# Fitting a helical minibinder to a DUF3991 domain

The surface in question belongs to a DUF3991 domain-containing protein from Bacilli. It is a hydrophobic patch where helices meet strands, bordered by charged and polar side chains. A 94-residue minibinder lays its helix 3 across the patch, with helix 2 alongside. Nothing here is measured in a lab: the structures are predictions, and each effect is judged from the computed interface.

Target sequence: MAQTIMECSYGEAVRFLTGKEISKFDQTLIPKREFSYKLKDVSNPIAMRGYLKNQRQLSDETIDYFINQGVLSQANFKDRGAEYYAPVIVFKHFDSTHKMQGMALQGTQNDFNLYPERGKLKKILGTDSIAVL

Starting binder: HEEEEEEEEAEEEEEAFMALLARLASSPNSKKQAALIRLGNMYKQSMEALSKIDDEKKQRRITRDFYKLMRDKAEIILAAIEDDDDDDEEEEEH

A model of the two together, with the target as the first chain:
């Protein structure tokens, strides 16, 4: 096969490395149930900014970009087994019609009693197969 | 030179993410193959959105940081795979 097509972007290299057309397989994983977002986004996501800046060395510019795209927010969340609400990062997952189909939740605080292996909440609800970010 | 360092950092972050995808692609585990597909779709759609940033320096900075977020997303997805056989209730209670 001609290797000259491999001088494309790294994104095209990922598709080549997998040997698959990613978008076609993803369609079989799209859920048919409706997702209902029930968390309340906070207006000043201080815990999320602190986490992303301090733990991941992201710039405020990047954080603001993804907040403005509507894919990042902070909410207070009470996980199963917790005695408290804690601030979490919400990665929102939208379909091509901009309807929310799921989310990923990332805890911003350690709790090794509740999360012995990971220390923080990591959870996915709905689907992430069609998300931006 | 700062621009060269930023470009090197972006390339390093991209390589780290691509190595993760390659590792998932080499696994015979069907759940990890499904994770690869999910990450690939997120990556493709995210890069399309990022390509529309009209300031080249801003685009490079945000793209470098994007790969850091994609690694966080991969960790969340892999954690969900490990918890797959646990049918926890949804977080609707208050």
């Amino acid at each position: 096969m001609a290797q000259t097509i491999m001088e494309c972007s790294y994104g095209e290299a990922v598709r080549f490395l997998t040997g698959k057309e990613i978008s076609k397989f993803d369609q079989t994983l799209i859920p048919k149930r409706e997702f209902s977002y029930k968390l309340k986004d906070v207006s000043n996501p201080i815990a999320m900014r602190g986490y992303l800046k301090n733990q991941r060395q992201l710039s405020d510019e990047t954080i603001d970009y993804f907040i403005n795209q509507g894919v990042l927010s902070q909410a207070n969340f009470k996980d199963r087994g917790a005695e408290y609400y804690a601030p979490v990062i919400v990665f929102k997952h939208f379909d091509s019609t901009h309807k929310m189909q799921g989310m990923a939740l990332q805890g911003t605080q350690n709790d090794f009693n509740l999360y012995p292996e990971r220390g923080k909440l990591k959870k996915i609800l709905g689907t992430d197969s069609i998300a931006v970010l | 030179h700062e621009e060269e360092e930023e470009e090197e950092e972006a390339e390093e972050e991209e390589e780290a993410f691509m190595a993760l995808l390659a590792r998932l692609a080499s696994s015979p585990n069907s759940k990890k193959q499904a994770a690869l597909i999910r990450l690939g779709n997120m990556y493709k759609q995210s890069m399309e959105a990022l390509s529309k940033i009209d300031d080249e320096k801003k685009q490079r900075r945000i793209t470098r940081d994007f790969y850091k977020l994609m690694r966080d997303k991969a960790e969340i997805i892999l954690a969900a795979i490990e918890d797959d056989d646990d049918d926890d209730e949804e977080e609707e209670e208050h």

In the starting model, binder I62, F66, L69 and I76 form a greasy stripe along helix 3, running from target Y65 and F66 over L58 and F91 to I124. Binder R61 and D72 flank it, forming salt bridges to target E61 and R56. Each candidate mutates the running best, initially this design, and is compared with it.

## Candidate 1

With I37→K, A49→V and L69→R, predicted affinity falls sharply, and the model cannot place the binder reliably. On helix 2, I37 originally rests on target F25, while A49 only grazes the target. On helix 3, L69 sits among target L58, F66, F91 and L133. Burying arginine's charge there is probably costly, though the lysine also puts charge at a nonpolar contact.

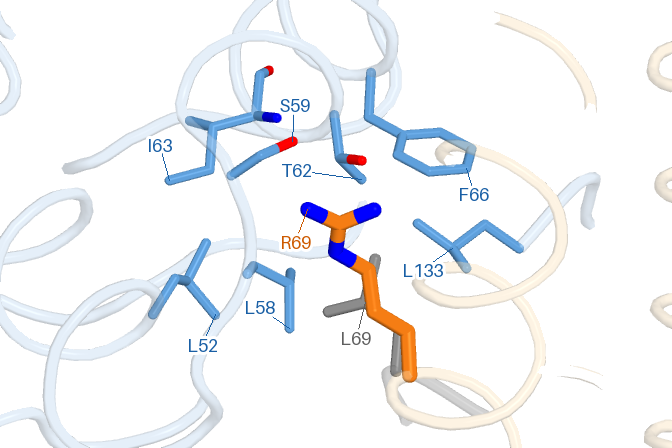
L69→R, overlaid on the earlier pose near target L58, T62 and F66, with the old side chain in gray, the new in orange and target residues in blue. Each close-up shows one of several predicted models, with close polar atoms joined by dashes; some don't hold up in repeat predictions, and the text doesn't count them.

## Candidate 2

Q45→N and I76→V are predicted to be very damaging. Helix 2 loses a marginal contact at 45. On helix 3, the shorter valine keeps target Q106 and K122 but no longer reaches F91, A104 or I124, suggesting an underfilled site. The binder shifts, and its R38 loses a salt bridge to target D128.

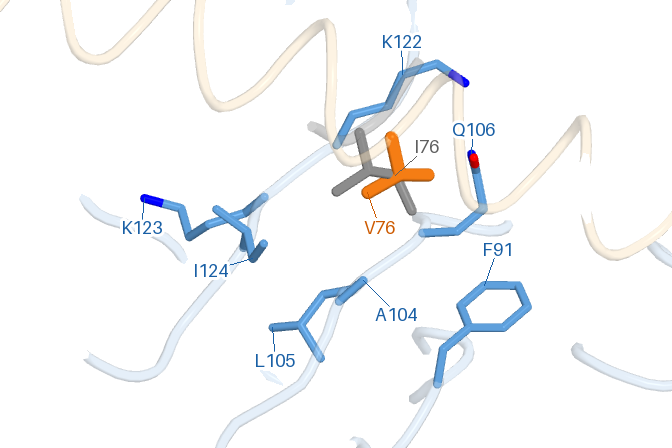
I76→V beside target F91, A104, Q106, K122 and I124.

## Candidate 3

The calculation strongly disfavors M42→Q, I53→F and K58→G. Helix 2's M42 lies against target D128, whereas glutamine merely brushes H93. Loop residue 53 leaves target Y65, and glycine, a poor helix former, gives up helix 3's contact with target E61. As the binder moves, its L50 and I62 also leave Y65, so losing the packing around that ring may matter.

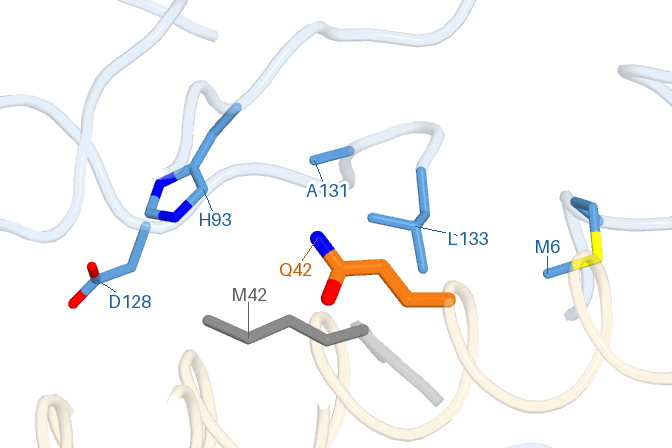
M42→Q with target H93, D128, A131 and L133.

## Candidate 4

Together, M42→Y and A79→E are predicted to impair binding severely. No dependable pose emerges, so only the old contacts can guide us: M42 against target D128, and A79, late in helix 3, against target R118 and K122. Glutamate looks complementary to those basic residues, yet the pair does poorly. The rigid tyrosine could be responsible, but the contacts cannot settle it.

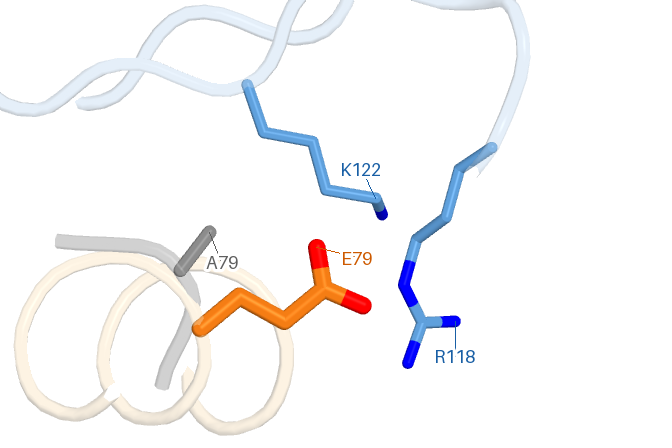
A79→E near target R118 and K122.

## Candidate 5

Predicted affinity decreases steeply with E14→R, K58→S and K68→L. Position 14, on helix 1, stays off the interface, and serine 58 swaps packing on target E61 for a hydrogen bond. On helix 3, leucine 68 still meets target L58 but cannot make lysine's hydrogen bond to the target Q57 backbone. That loss may contribute to the altered pose, in which binder K73 leaves target A104.

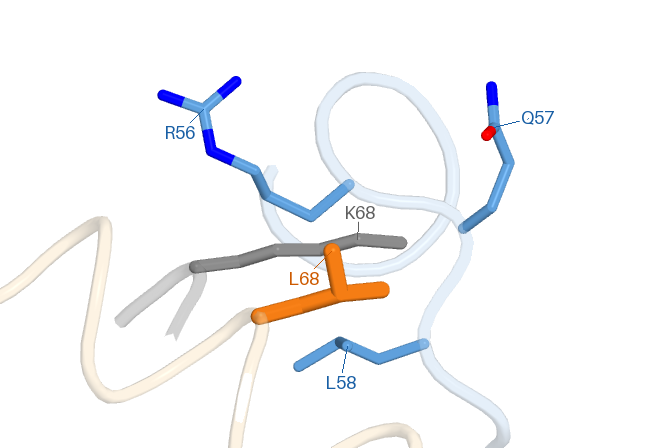
K68→L beside target R56, Q57 and L58.

## Candidate 6

K58→N and I76→L look mild but are predicted to be highly damaging, leaving the binder's position uncertain. Asparagine shortens the side chain that lies along target E61. Leucine has isoleucine's volume with different branching, so the site around target F91, A104 and I124 may be selective for shape, although the mutation at 58 clouds that reading.

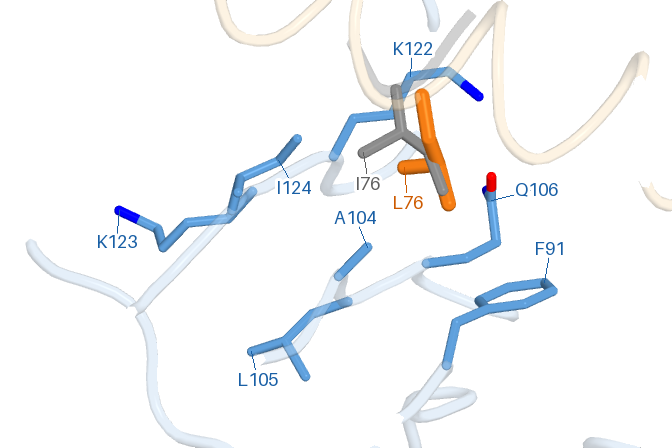
I76→L among target F91, A104, Q106 and I124.

## Candidate 7

I37→P, I62→R and E92→R are heavily disfavored by the calculation, which finds no convincing pose. E92, at the far end of helix 3, has no lasting contact to lose. The others are likelier culprits: proline can disrupt helix 2 where it meets target F25, and arginine puts charge where I62 nestles against target E61, T62, Y65 and F66.

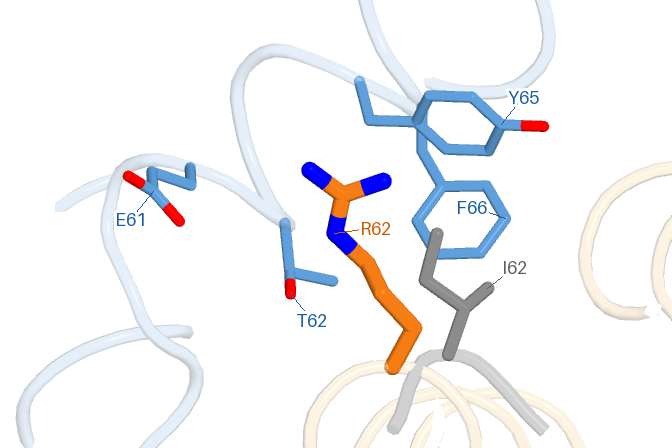
I62→R facing target E61, T62, Y65 and F66.

## Candidate 8

R38→N and K73→Q are predicted to improve binding. On helix 2, residue 38 trades its salt bridge with target D128 for packing on target H93 and a hydrogen bond to target K32. On helix 3, glutamine 73 keeps target F91 and the hydrogen bond to H93 while releasing A104 and L133.

The binder resettles, with its A34 on target T127, M42 on target V71, and Q45 hydrogen-bonded to the target D95 backbone. Neutral amides may suit this partly buried region better than long cations, though neither mutation is tested alone. Both carry forward into the new running best.

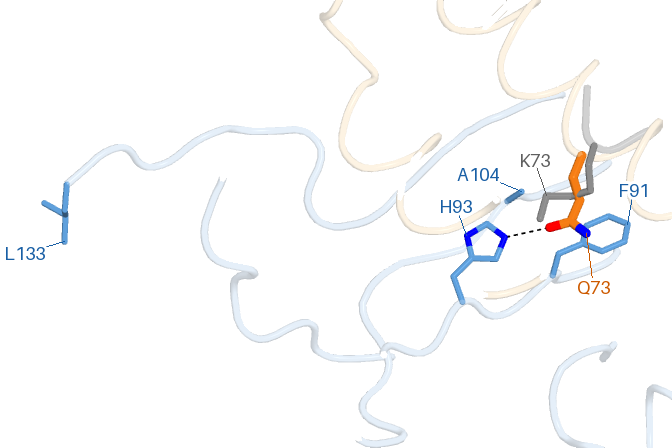
K73→Q with target F91, H93, A104 and L133.

## Candidate 9

Predicted affinity falls a long way with L36→F, K44→Y and L69→W. The helix 2 aromatics reach target V14 and A13, where before L36 meets F25 and K44 hardly engages. Tryptophan 69 keeps target L58 and F91 and adds L52, R56 and L72, but loses target F66. Its bulk may displace the binder, whose newly gained contacts at A34, M42 and Q45 disappear.

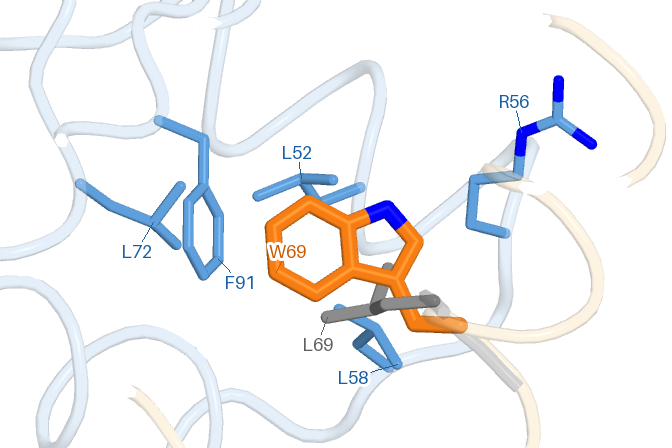
L69→W near target L52, R56, L58, L72 and F91, with the old binder overlaid on the new pose.

## Candidate 10

The combination N38→Q, K58→F and A79→R is predicted to impair binding. Locally it looks attractive: glutamine 38 hydrogen-bonds to target H93 and the L125 backbone, phenylalanine 58 adds target Y65, and arginine 79 retains target R118 and K122. But the pose changes, binder I62 leaves target E61, and binder I76 and A80 leave target I124. Poorer seating of helix 3 may outweigh the additions.

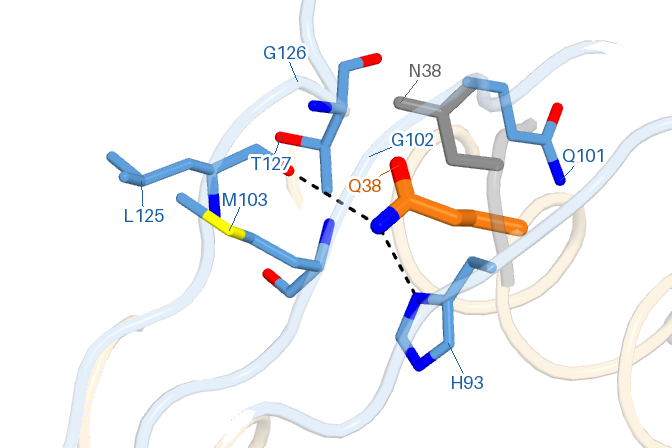
N38→Q beside target H93, Q101 and L125.

## Candidate 11

For I37→M and F66→V, the predicted decrease in affinity is large. Methionine 37 leaves target F25 and just skims D26. Valine 66 still touches the target's own F66, but the binder shifts and its L50 and I62 come off target Y65. A small, β-branched residue in mid-helix may support this region poorly, though the methionine could share the blame.

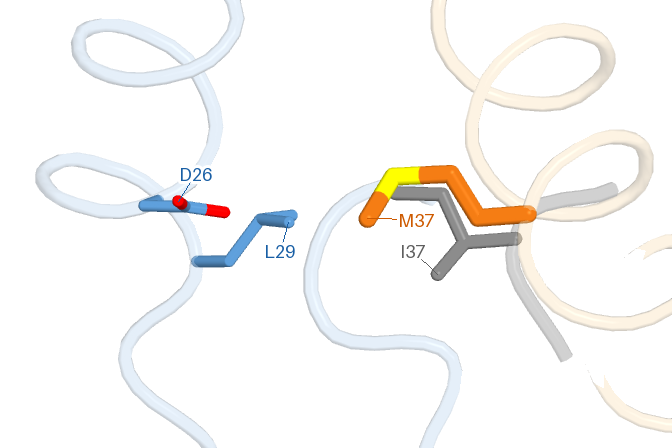
I37→M near target D26 and L29, with the old binder superposed on the new pose.

## Candidate 12

K32→Y, L69→I and A79→F are predicted to be tolerated, with essentially no change. Position 32, on helix 2, remains clear of the target. Isoleucine 69 preserves packing on target L58, F66 and F91, suggesting this pocket accepts an aliphatic residue of leucine's size. Phenylalanine 79 keeps target R118 and K122, while a shift takes binder I76 off target I124. The running best stands.

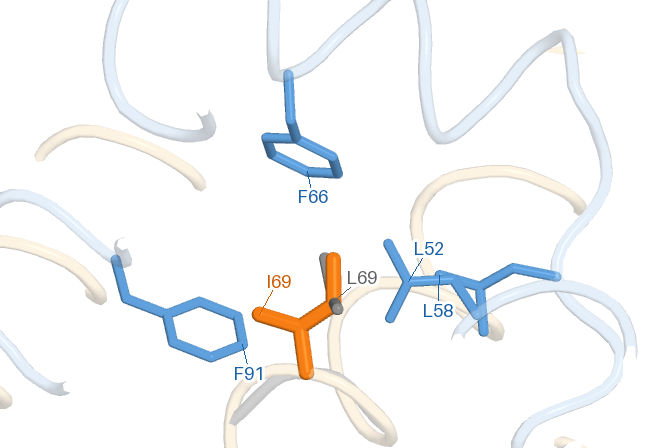
L69→I among target L52, L58, F66 and F91.

## Candidate 13

With K31→R, S46→N and R71→Q, predicted affinity rises. On helix 2, arginine 31 hydrogen-bonds to target T127, which lysine does not steadily reach, and asparagine 46 packs against target F66, which serine only grazes. On helix 3, glutamine 71 hydrogen-bonds to target R56, replacing an unengaged arginine that may repel it.

Binder K68 also engages target R56 and M42 gains target F94, although binder D83 loses its salt bridge to target R118. Any of the mutations could contribute, and all three join the running best.

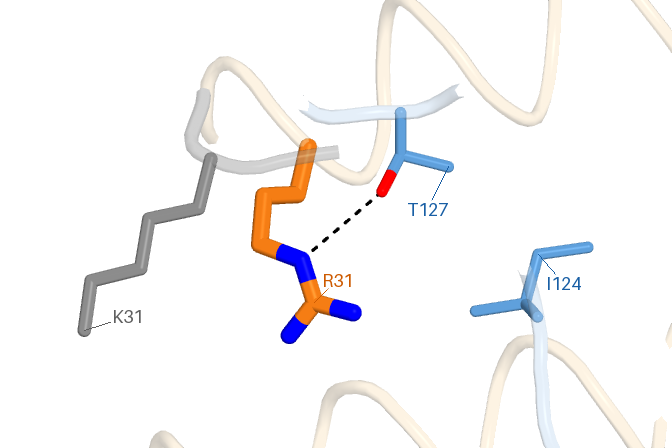
K31→R beside target I124 and T127.

## Candidate 14

S30→K, Q33→G and F66→L leave predicted affinity about level. Positions 30 and 33, on helix 2, have little or no target contact either way. Leucine 66 still meets target F66, so an aromatic ring seems dispensable here. Binder D83 regains target R118, while N46 and parts of the hydrogen bonding from D65 and K68 let go of the target. These mutations are not kept.

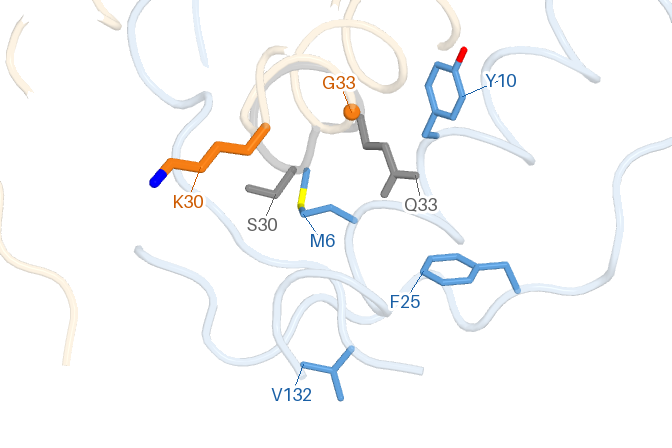
Q33→G and S30→K with target M6, Y10, F25 and V132.

## Candidate 15

The calculation disfavors A19→V, Q45→L and Q73→M. Position 19, on helix 1, makes no steady contact. Leucine 45 packs on target F94 and S96 but forfeits hydrogen bonds to the F94 and D95 backbone. Methionine 73 keeps target F91 but loses the hydrogen bond to H93. Nonpolar packing appears to be a poor substitute for these polar links.

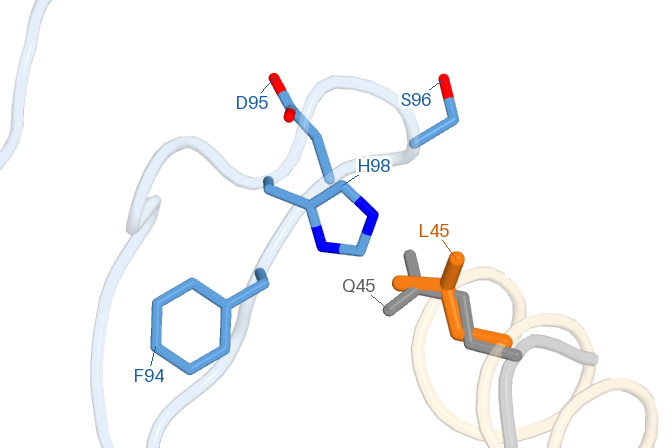
Q45→L near target F94, D95, S96 and H98.

## Candidate 16

R31→L and I76→W are predicted to do severe damage. Leucine 31 cannot hydrogen-bond to target T127. Tryptophan 76 lies against target K122 and I124, abandoning F91, A104, Q106 and K123, probably because it cannot fit isoleucine's site. The binder moves, taking its N38 off target H93 and its M42 off target V71 and F94.

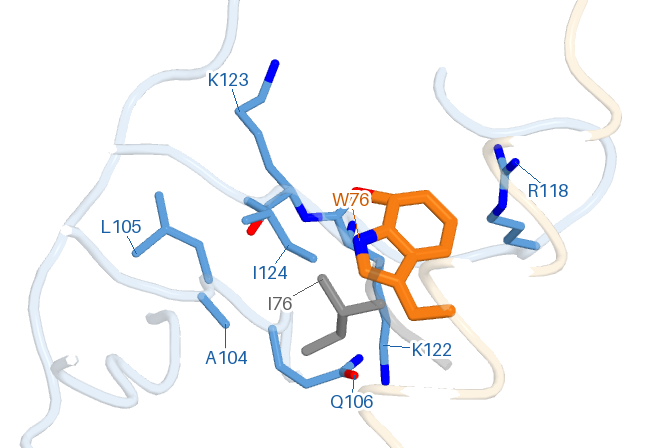
I76→W beside target A104, Q106, K122 and I124.

## Candidate 17

Predicted affinity decreases with S30→V, K68→A and A80→D. Position 30 stays marginal. Late in helix 3, aspartate 80 keeps target K123 and I124 and adds a hydrogen bond to the I124 backbone, possibly at a desolvation cost. Alanine 68 loses the hydrogen bonds to target R56 and most of the packing on R56 and L58, a plausible source of the decline.

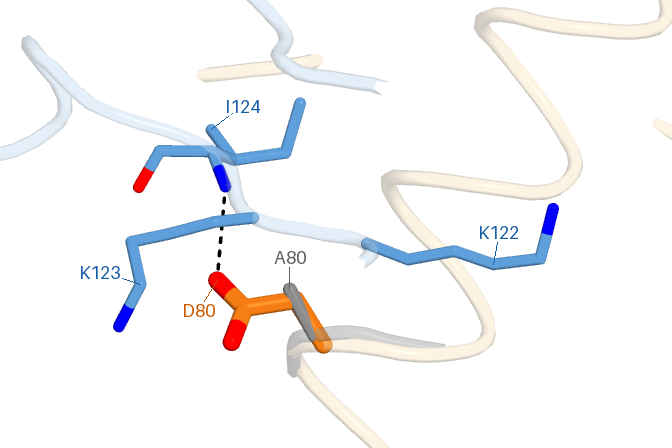
A80→D next to target K122, K123 and I124.

## The resulting design

Candidate 13 is the overall best, carrying K31→R, R38→N, S46→N, R71→Q and K73→Q. Its modelled interface is confident, and it is predicted to bind far better than the starting design.

Final binder: HEEEEEEEEAEEEEEAFMALLARLASSPNSRKQAALINLGNMYKQNMEALSKIDDEKKQRRITRDFYKLMQDQAEIILAAIEDDDDDDEEEEEH

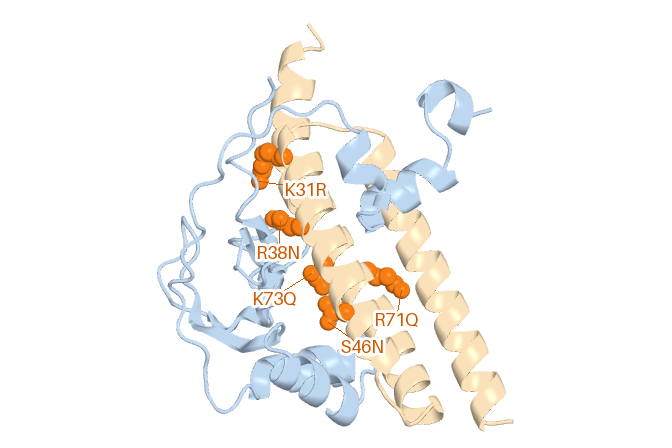
The whole final complex, with the target in pale blue, the binder in pale orange and side chains that differ from the start as orange spheres.

## What this target wants

Because mutations always come in groups, preferences at single positions are inferences. The predictions favor a closely fitted hydrophobic stripe on helix 3: isoleucine at 62 against target Y65 and F66, phenylalanine or leucine at 66, leucine or isoleucine at 69 against target L58 and F91, and isoleucine at 76 against target F91 and A104. Binder L50 and I53 complete the packing on target Y65, while M42 covers target V71, H93 and F94.

Around this core, they favor polar side chains with specific partners. Neutral amides suit binder 38 and 73 near target H93, 45 at the target F94–D95 backbone, 46 beside target F66, and 71 at target R56. Binder R31 reaches target T127, K58 and R61 meet target E61, D65 hydrogen-bonds to target S59 and T62, and K68 and D72 hold target R56.

The predictions argue against arginine at binder 62 or 69, tryptophan at 69 or 76, and valine at 66. Every candidate replacing I37, M42, K58, K68 or I76 also fares worse, even with conservative substitutions. Above all, they disfavor extra local contacts that come at the price of unseating the helices.